# Fitting a nanobody to a sulfurtransferase

The site on this sulfurtransferase from a Flammeovirgaceae bacterium mixes oily isoleucine and valine side chains with serines, charged groups and loop backbone. The chemical problem is to cover the oily parts without stranding the polar ones, which give up water when buried.

Target: MKEIQDLIKSGSIIIDVRSNEEFREGHVSSSVNIPLNEVVNRIDEFKSIEQPFLLCCLSGHRSEQASEYLQSMNIECVNAGGWQQLQSWLSDHSD

Starting nanobody: QVQLQESGGGLEQAGDSLRLSCAASGLTFRANLAGWFRQAPGKEREFVAYITGRDGSTYYTNSVKGRFTISRDNAKNTVYLQMNSLKPEDTAVYYCARSIYRTPRDSESDMHYWGQGTQVTVSS

Predicted structure:
Amino acid sequence: MKEIQDLIKSGSIIIDVRSNEEFREGHVSSSVNIPLNEVVNRIDEFKSIEQPFLLCCLSGHRSEQASEYLQSMNIECVNAGGWQQLQSWLSDHSD
Amino acid sequence: QVQLQESGGGLEQAGDSLRLSCAASGLTFRANLAGWFRQAPGKEREFVAYITGRDGSTYYTNSVKGRFTISRDNAKNTVYLQMNSLKPEDTAVYYCARSIYRTPRDSESDMHYWGQGTQVTVSS
Repeated sequence: MKEIQDLIKSGSIIIDVRSNEEFREGHVSSSVNIPLNEVVNRIDEFKSIEQPFLLCCLSGHRSEQASEYLQSMNIECVNAGGWQQLQSWLSDHSD
Repeated sequence: QVQLQESGGGLEQAGDSLRLSCAASGLTFRANLAGWFRQAPGKEREFVAYITGRDGSTYYTNSVKGRFTISRDNAKNTVYLQMNSLKPEDTAVYYCARSIYRTPRDSESDMHYWGQGTQVTVSS
């Protein structure tokens, strides 16, 4: 949690790996949606993103799967868990 | 609430200079691809300039090379476009844009966040 907060303050990008439909219904406003099932086919896109970046989803399970895969490909990223907890933290600490 | 806010537009004479600014708020990242696009009346929006996040490399459309300079201030999360030797053909609404990518991969489709636009008018 503290590491995640420090990464956000340093300007790390937040990737939401939920479905497009879930993302449209509500998401962290500064996050970008790349659904979990597209991660393998879109690996080159992740290599174009500034590292380390954060991954989130509903409960942290999908983002853990994504982070483990990307890390195995030598891509620096961190599982940030559920998007609502992350959004709540950002609302409390907005500058 | 991610917002990109352009400023500095206005009415200028041909040959004059103008500097546009684009400040970002609510955006958690700073060192990414940023760009300027423009749209003249009745035309499609076109690429003007990019600046890459990592090494600060710049790219320009041919019609502005040598006249326009893109730059950025990461501490202020602000991107600039210095427009020198303005021509009537530069008349357009200018949009700033930001991407999660470090470098250009394609064109306009690489951009994830857009400003509202600022009008630049250059009279002959």

Every structure and binding verdict here comes from computation, not experiment. Numbering runs sequentially along each chain, without an antibody scheme. Residues belong to the nanobody unless marked as the target's. Each mutant is built on, and compared with, the best design so far, called the incumbent.

## 1. What does p.Phe29His/p.Tyr113Leu do?

It underperforms in silico. In the starting design, Phe29 of CDR1 rests on target Ile13, and Tyr113 of CDR3 hydrogen-bonds to the backbone of target Ser30. Histidine is more polar and leucine lacks a hydroxyl, so either could explain why no reliable pose emerges.

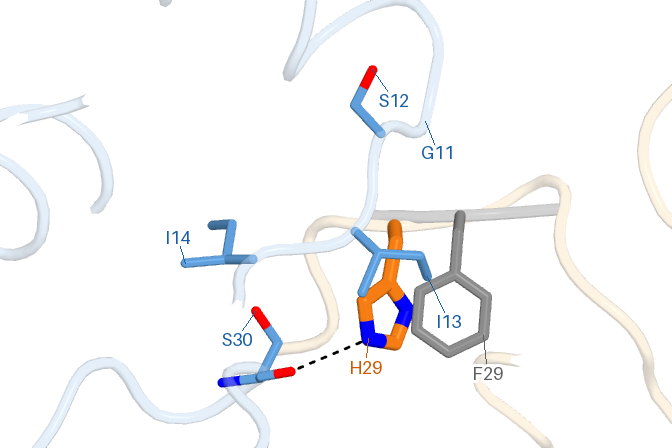
p.Phe29His near target Ile13, with old side chains gray, new ones orange and target residues blue. Throughout, dashed lines are the polar contacts of just the one model drawn; some don't hold up in repeat predictions, and the text doesn't count them.

## 2. How does p.Phe29Tyr/p.His112Arg fare?

This mutant underperforms in silico, and its placement is uncertain. Tyrosine adds a hydroxyl beside target Ile13. Arginine replaces the CDR3 ring lying on target Val32 with a flexible charge, plausibly a poor partner for hydrocarbon.

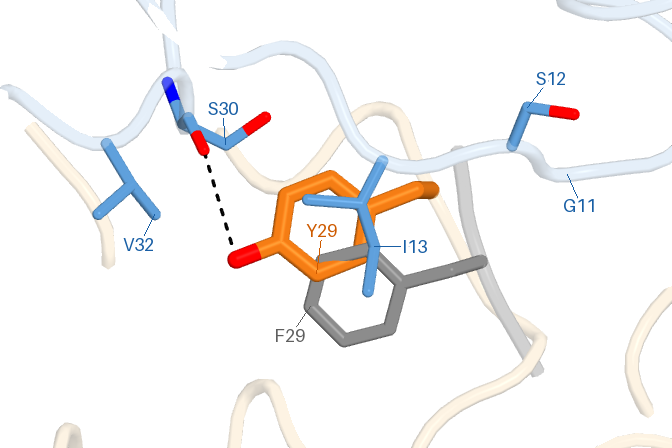
p.Phe29Tyr near target Ile13 and Ser30.

## 3. What comes of p.Thr28Ile/p.Ile100Asn/p.Tyr101Phe?

The trio underperforms in silico, without a dependable pose. Thr28 only grazes the target, but Ile100 of CDR3 nestles against target Ile13, Val32 and Ile49, where a polar amide seems ill suited. Phenylalanine also removes Tyr101's capacity to hydrogen-bond with target Glu45; these effects cannot be separated.

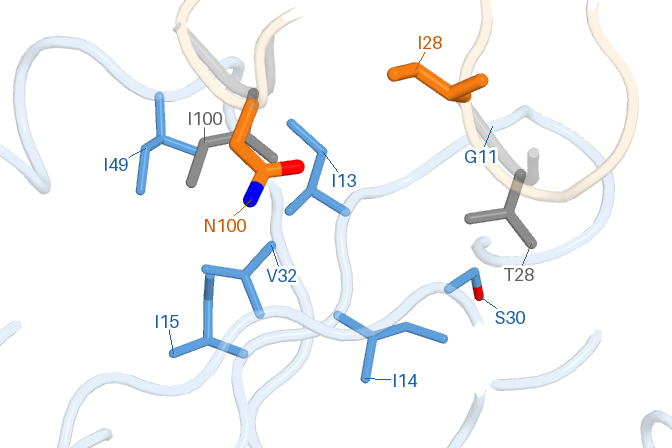
p.Ile100Asn and p.Thr28Ile, overlaid on the earlier pose near target Ile13, Val32 and Ile49.

## 4. What about p.Ile100Val/p.Tyr101Trp/p.Arg105Tyr?

In silico, it underperforms. Valine shortens an oily contact, tryptophan enlarges the ring against target Glu45, Ser48 and Ile49, and Arg105's hydrogen bond to target Ser48 is put at risk. The fit may suffer, though the modelled complex is too uncertain to say where.

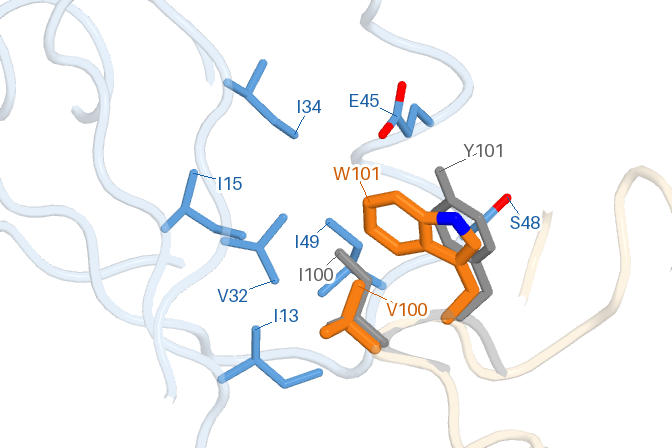
p.Tyr101Trp and p.Ile100Val, overlaid on the earlier pose near target Val32, Glu45 and Ile49.

## 5. Where does p.Arg30Tyr/p.Arg102Ile/p.Tyr113Glu land?

It underperforms the incumbent in silico. Arg30 merely brushes the target, whereas Arg102 of CDR3 hydrogen-bonds to the backbone of target Lys47, Ser48 and Ile49. Isoleucine's side chain cannot hydrogen-bond, and Tyr113's ring goes too. No trustworthy pose distinguishes these losses.

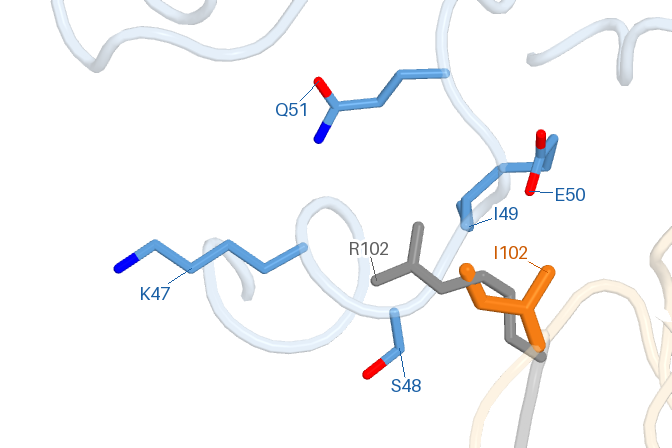
p.Arg102Ile beside target Lys47 through Gln51.

## 6. What follows from p.Phe29Ile/p.Asp110Lys?

The pair outperforms in silico and becomes the incumbent. Ile29 keeps the nonpolar contact that phenylalanine made with target Ile13. Position 110, in CDR3, reverses charge but has no stable partner before or after, so the contacts leave the gain unexplained.

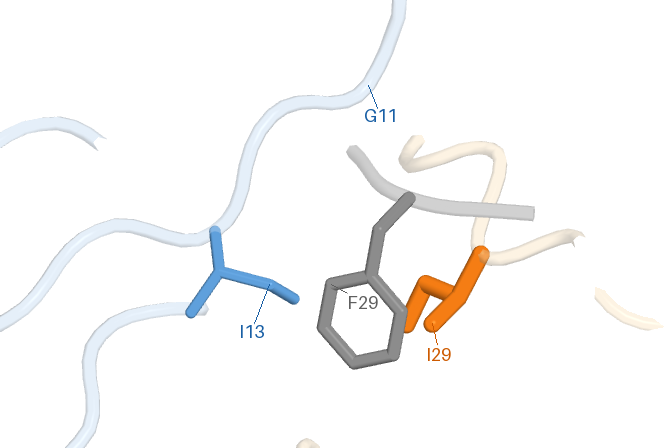
p.Phe29Ile beside target Gly11 and Ile13.

## 7. How does p.His112Phe/p.Tyr113Phe compare?

It underperforms heavily in silico. Both positions stay aromatic, yet the model cannot place the nanobody securely. His112 lay on target Val32, and Tyr113 both touched and hydrogen-bonded to target Ser30, suggesting that the polar atoms of one or both rings matter.

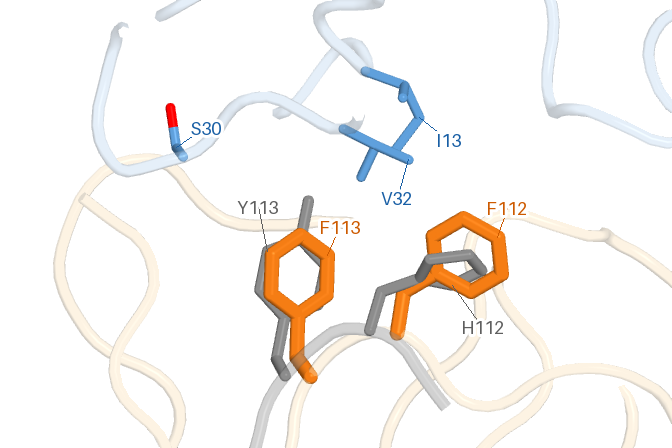
p.Tyr113Phe and p.His112Phe near target Ser30 and Val32.

## 8. What happens with p.Ala31Val/p.Ile100Ser?

This mutant underperforms by a wide margin in silico, with no settled pose. Ala31 only skims target Glu50. The likelier cause is serine, small and polar, replacing the isoleucine that covered target Ile13, Val32 and Ile49.

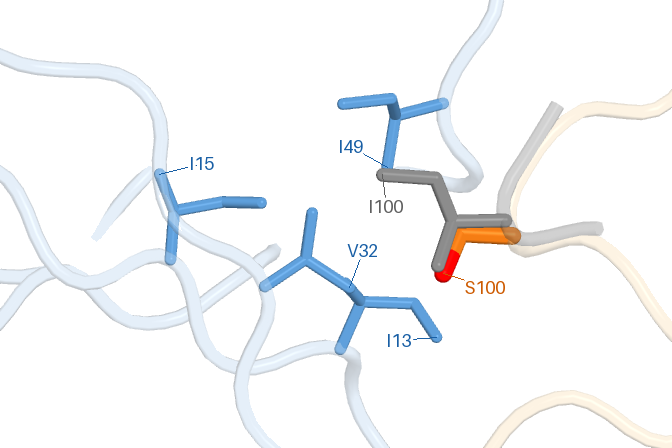
p.Ile100Ser, overlaid on the earlier pose near target Ile13, Val32 and Ile49.

## 9. What does p.Asn32Leu/p.Arg102Leu/p.Tyr113Ile bring?

In silico, it underperforms severely. Asn32 scarcely reaches target Ile13, while Arg102 and Tyr113 both hydrogen-bond to target backbone. Replacing all of them with hydrocarbon may leave polar groups unpartnered, although the new arrangement is unresolved.

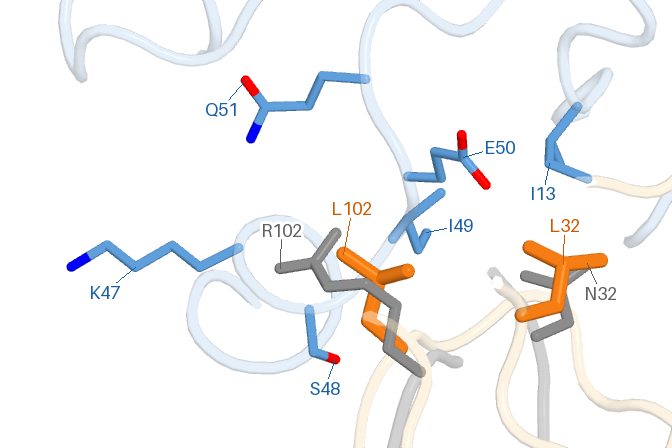
p.Arg102Leu and p.Asn32Leu near target Ile13 and Lys47 through Gln51.

## 10. And p.Arg102Trp/p.Tyr113Leu?

It underperforms sharply in silico and yields no credible pose. Tryptophan brings rigid bulk where arginine met target Ser48, and leucine cannot reproduce tyrosine's bond to target Ser30. Every mutant changing Arg102 so far also changes Tyr113, so blame remains ambiguous.

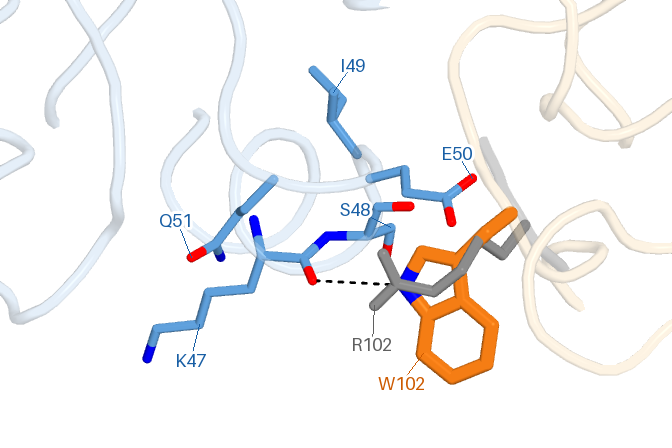
p.Arg102Trp beside target Lys47 through Gln51.

## 11. What is the effect of p.Ile100Val/p.Tyr101Thr?

The mutant greatly underperforms in silico. Both side chains shrink where they covered target Ile49 and its neighbours, and threonine keeps a hydroxyl without tyrosine's reach toward target Glu45. Lost packing is a reasonable inference, though no firm pose confirms it.

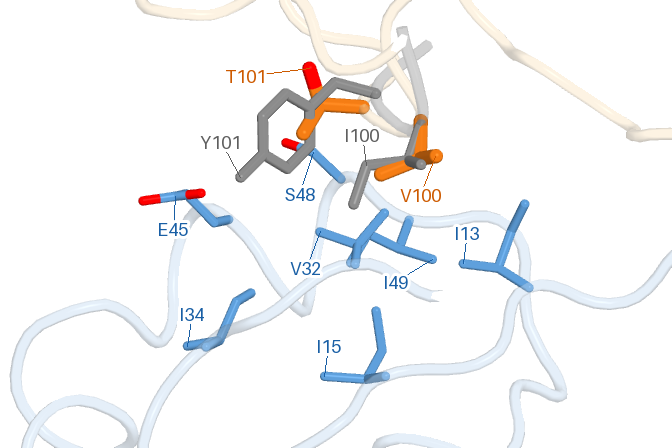
p.Ile100Val and p.Tyr101Thr near target Val32, Glu45 and Ile49.

## 12. How does p.Leu27Phe/p.Ile29Ser/p.Met111Tyr do?

It outperforms in silico, and all three edits carry forward. Phe27, like leucine, only grazes target Ile13; Ser29 gives up packing there; position 111 still has no lasting contact. Arg102 gains packing on target Glu50 but loses its packing on target Ser48 and its bond to target Ile49. These shifts do not clearly explain the improvement.

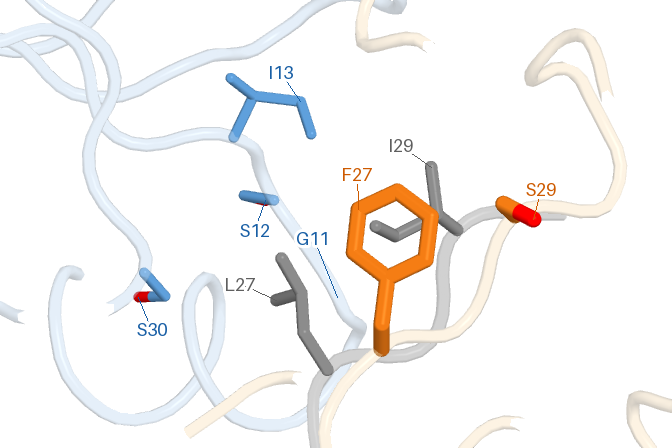
p.Leu27Phe and p.Ile29Ser near target Gly11 and Ile13.

## 13. What results from p.Ala31Gly/p.Arg102Glu?

It roughly ties in silico, so the incumbent stays. Gly31, like alanine, hardly meets target Glu50. Glu102 loses arginine's bond to target Lys47 and brings a like charge near target Glu50, yet still packs there and keeps the backbone-to-backbone bond with target Ser48. That bond may matter more than the charge.

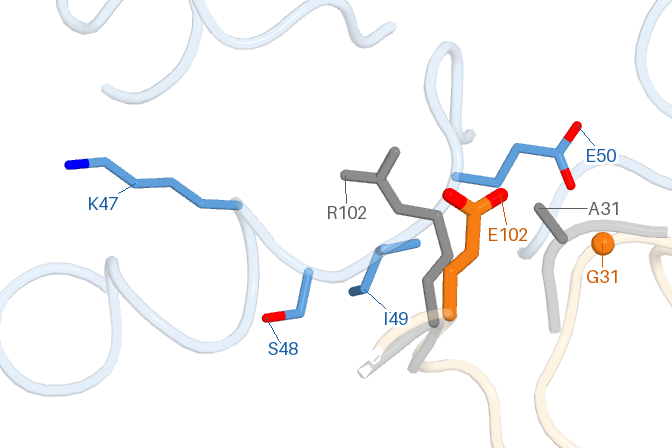
p.Arg102Glu and p.Ala31Gly near target Ser48 and Glu50.

## 14. Where does p.Thr28Lys/p.Thr103Tyr/p.His112Lys stand?

It underperforms drastically in silico. In the incumbent, Thr28 hydrogen-bonds to the backbone of target Ser10, Thr103 touches target Ser48, and His112 covers target Val32. Longer replacements may disturb these close contacts, but the prediction offers no reliable geometry.

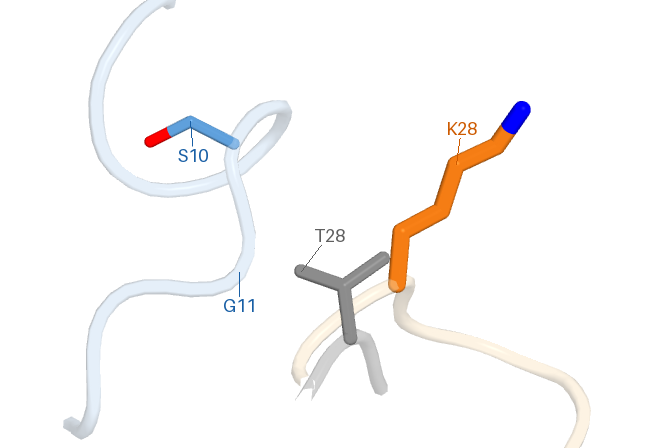
p.Thr28Lys, overlaid on the earlier pose beside target Ser10 and Gly11.

## 15. What does p.Phe27Leu/p.Tyr101Arg/p.Tyr113Ser yield?

The combination underperforms steeply in silico, its pose left in doubt. Position 27, barely in contact, reverts to leucine. Arginine could in principle pair with target Glu45, but sacrifices the ring on target Ile49, while serine is probably too short to reach target Ser30.

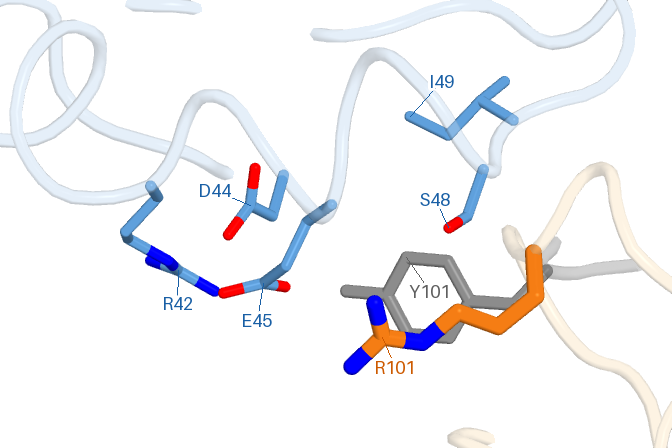
p.Tyr101Arg near target Arg42, Glu45 and Ile49.

## 16. How about p.Ser29Phe/p.His112Arg?

In silico, this pair strongly underperforms, with no convincing placement. Ser29 had no steady partner, and phenylalanine restores the starting residue. Suspicion falls more on arginine displacing histidine from target Val32, as in mutant 2, though neither mutant isolates it.

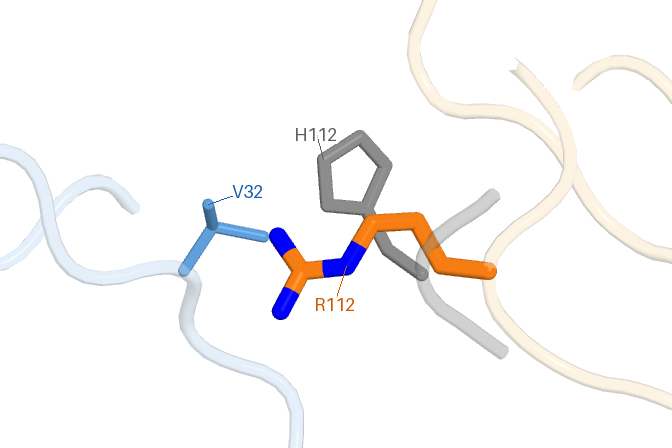
p.His112Arg beside target Val32.

## 17. What comes of p.Arg102Lys/p.Tyr113Asn?

It underperforms massively in silico and cannot be placed with confidence. Lysine preserves the positive charge near target Glu50, while asparagine removes the ring on target Ser30. Since position 102 tolerated even glutamate, losing Tyr113 is the more probable cause.

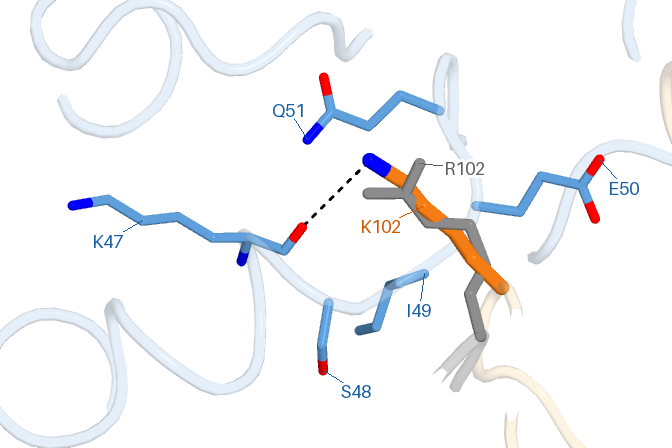
p.Arg102Lys beside target Lys47 through Gln51.

## 18. What does p.Asn32Asp/p.Tyr101Phe do?

It outperforms in silico and takes over as incumbent. Phe101 loses the hydrogen bond to target Glu45 and the contact with target Ser48, but packs on target Ile34, Glu45 and Ile49, a largely oily setting that plausibly suits it. Arg30 gains packing on target Ser12, and Arg102 on target Ser48. Asp32, whose predecessor grazed target Ile13, sits near the like-charged target Glu50, as Lys110 does near target Arg42. Neither edit earns sole credit, but mutant 3 probably suffered from its other edits.

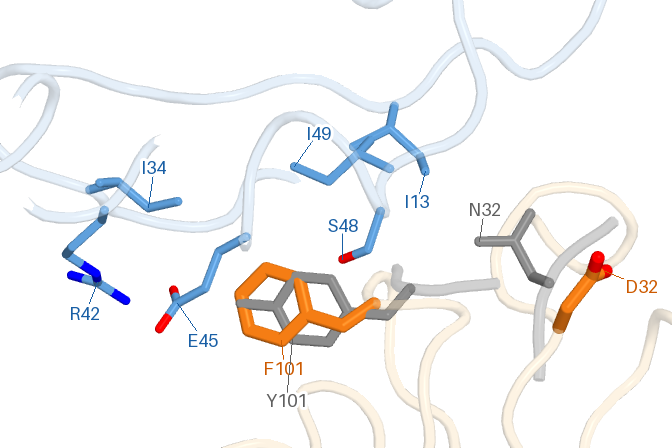
p.Tyr101Phe and p.Asn32Asp near target Ile13, Ile34, Glu45 and Ile49.

## 19. How does p.Phe27Ile/p.Gly56Asp fare?

This mutant outperforms in silico, and both edits are kept. Phe27 had come to rest on target Gly11 and Ile13; Ile27 has no steady contact, nor does position 56 in CDR2, before or after. Thr28 now packs on target Gly11 and hydrogen-bonds to its backbone, while framework Val2 meets target Ser30. The benefit may be indirect, through a resettled CDR1.

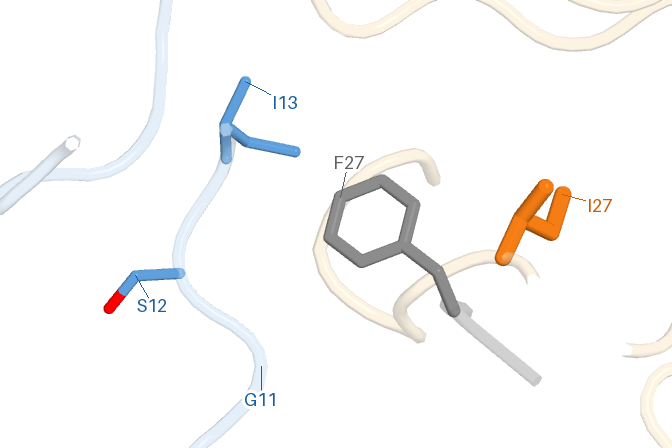
p.Phe27Ile near target Gly11, Ser12 and Ile13.

## Which design is best overall?

Mutant 19 far outperforms the start in silico, with moderate confidence in its predicted interface. It carries p.Leu27Ile/p.Phe29Ser/p.Asn32Asp/p.Gly56Asp/p.Tyr101Phe/p.Asp110Lys/p.Met111Tyr.

Final nanobody: QVQLQESGGGLEQAGDSLRLSCAASGITSRADLAGWFRQAPGKEREFVAYITGRDDSTYYTNSVKGRFTISRDNAKNTVYLQMNSLKPEDTAVYYCARSIFRTPRDSESKYHYWGQGTQVTVSS

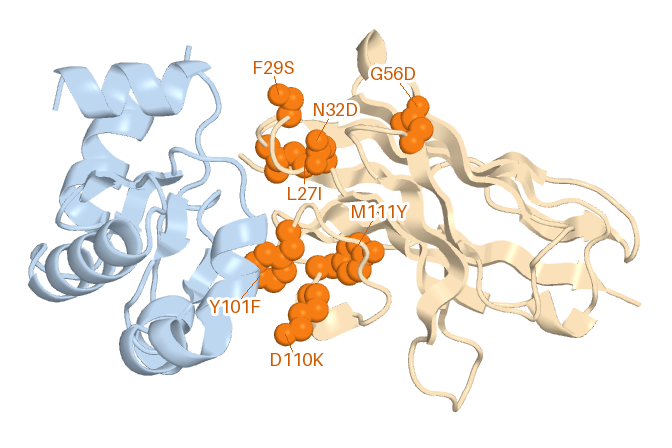
The final complex, with the target pale blue, the nanobody pale orange and side chains differing from the start as orange spheres.

## What does this target want from a binder?

The predictions favor a nonpolar CDR3 centre: Ile100 on target Ile13, Val32 and Ile49, and Phe101 on target Ile34, Glu45 and Ile49. Beside it, they favor His112 on target Val32 and Tyr113 hydrogen-bonded to target Ser30.

Polar contacts line the edges. Position 102 pairs its backbone with target Ser48 and accepts arginine or glutamate. Thr28 and Arg30 hydrogen-bond to the backbone around target Ser10 and Gly11, and Lys110 forms a salt bridge with target Glu45 despite nearby target Arg42. Positions 27 and 29 need no large ring.

The predictions disfavor shrinking Ile100 or making it polar, putting anything tried other than phenylalanine or tyrosine at 101, and replacing His112 or Tyr113. Because edits always came in combination, each of these preferences remains an inference.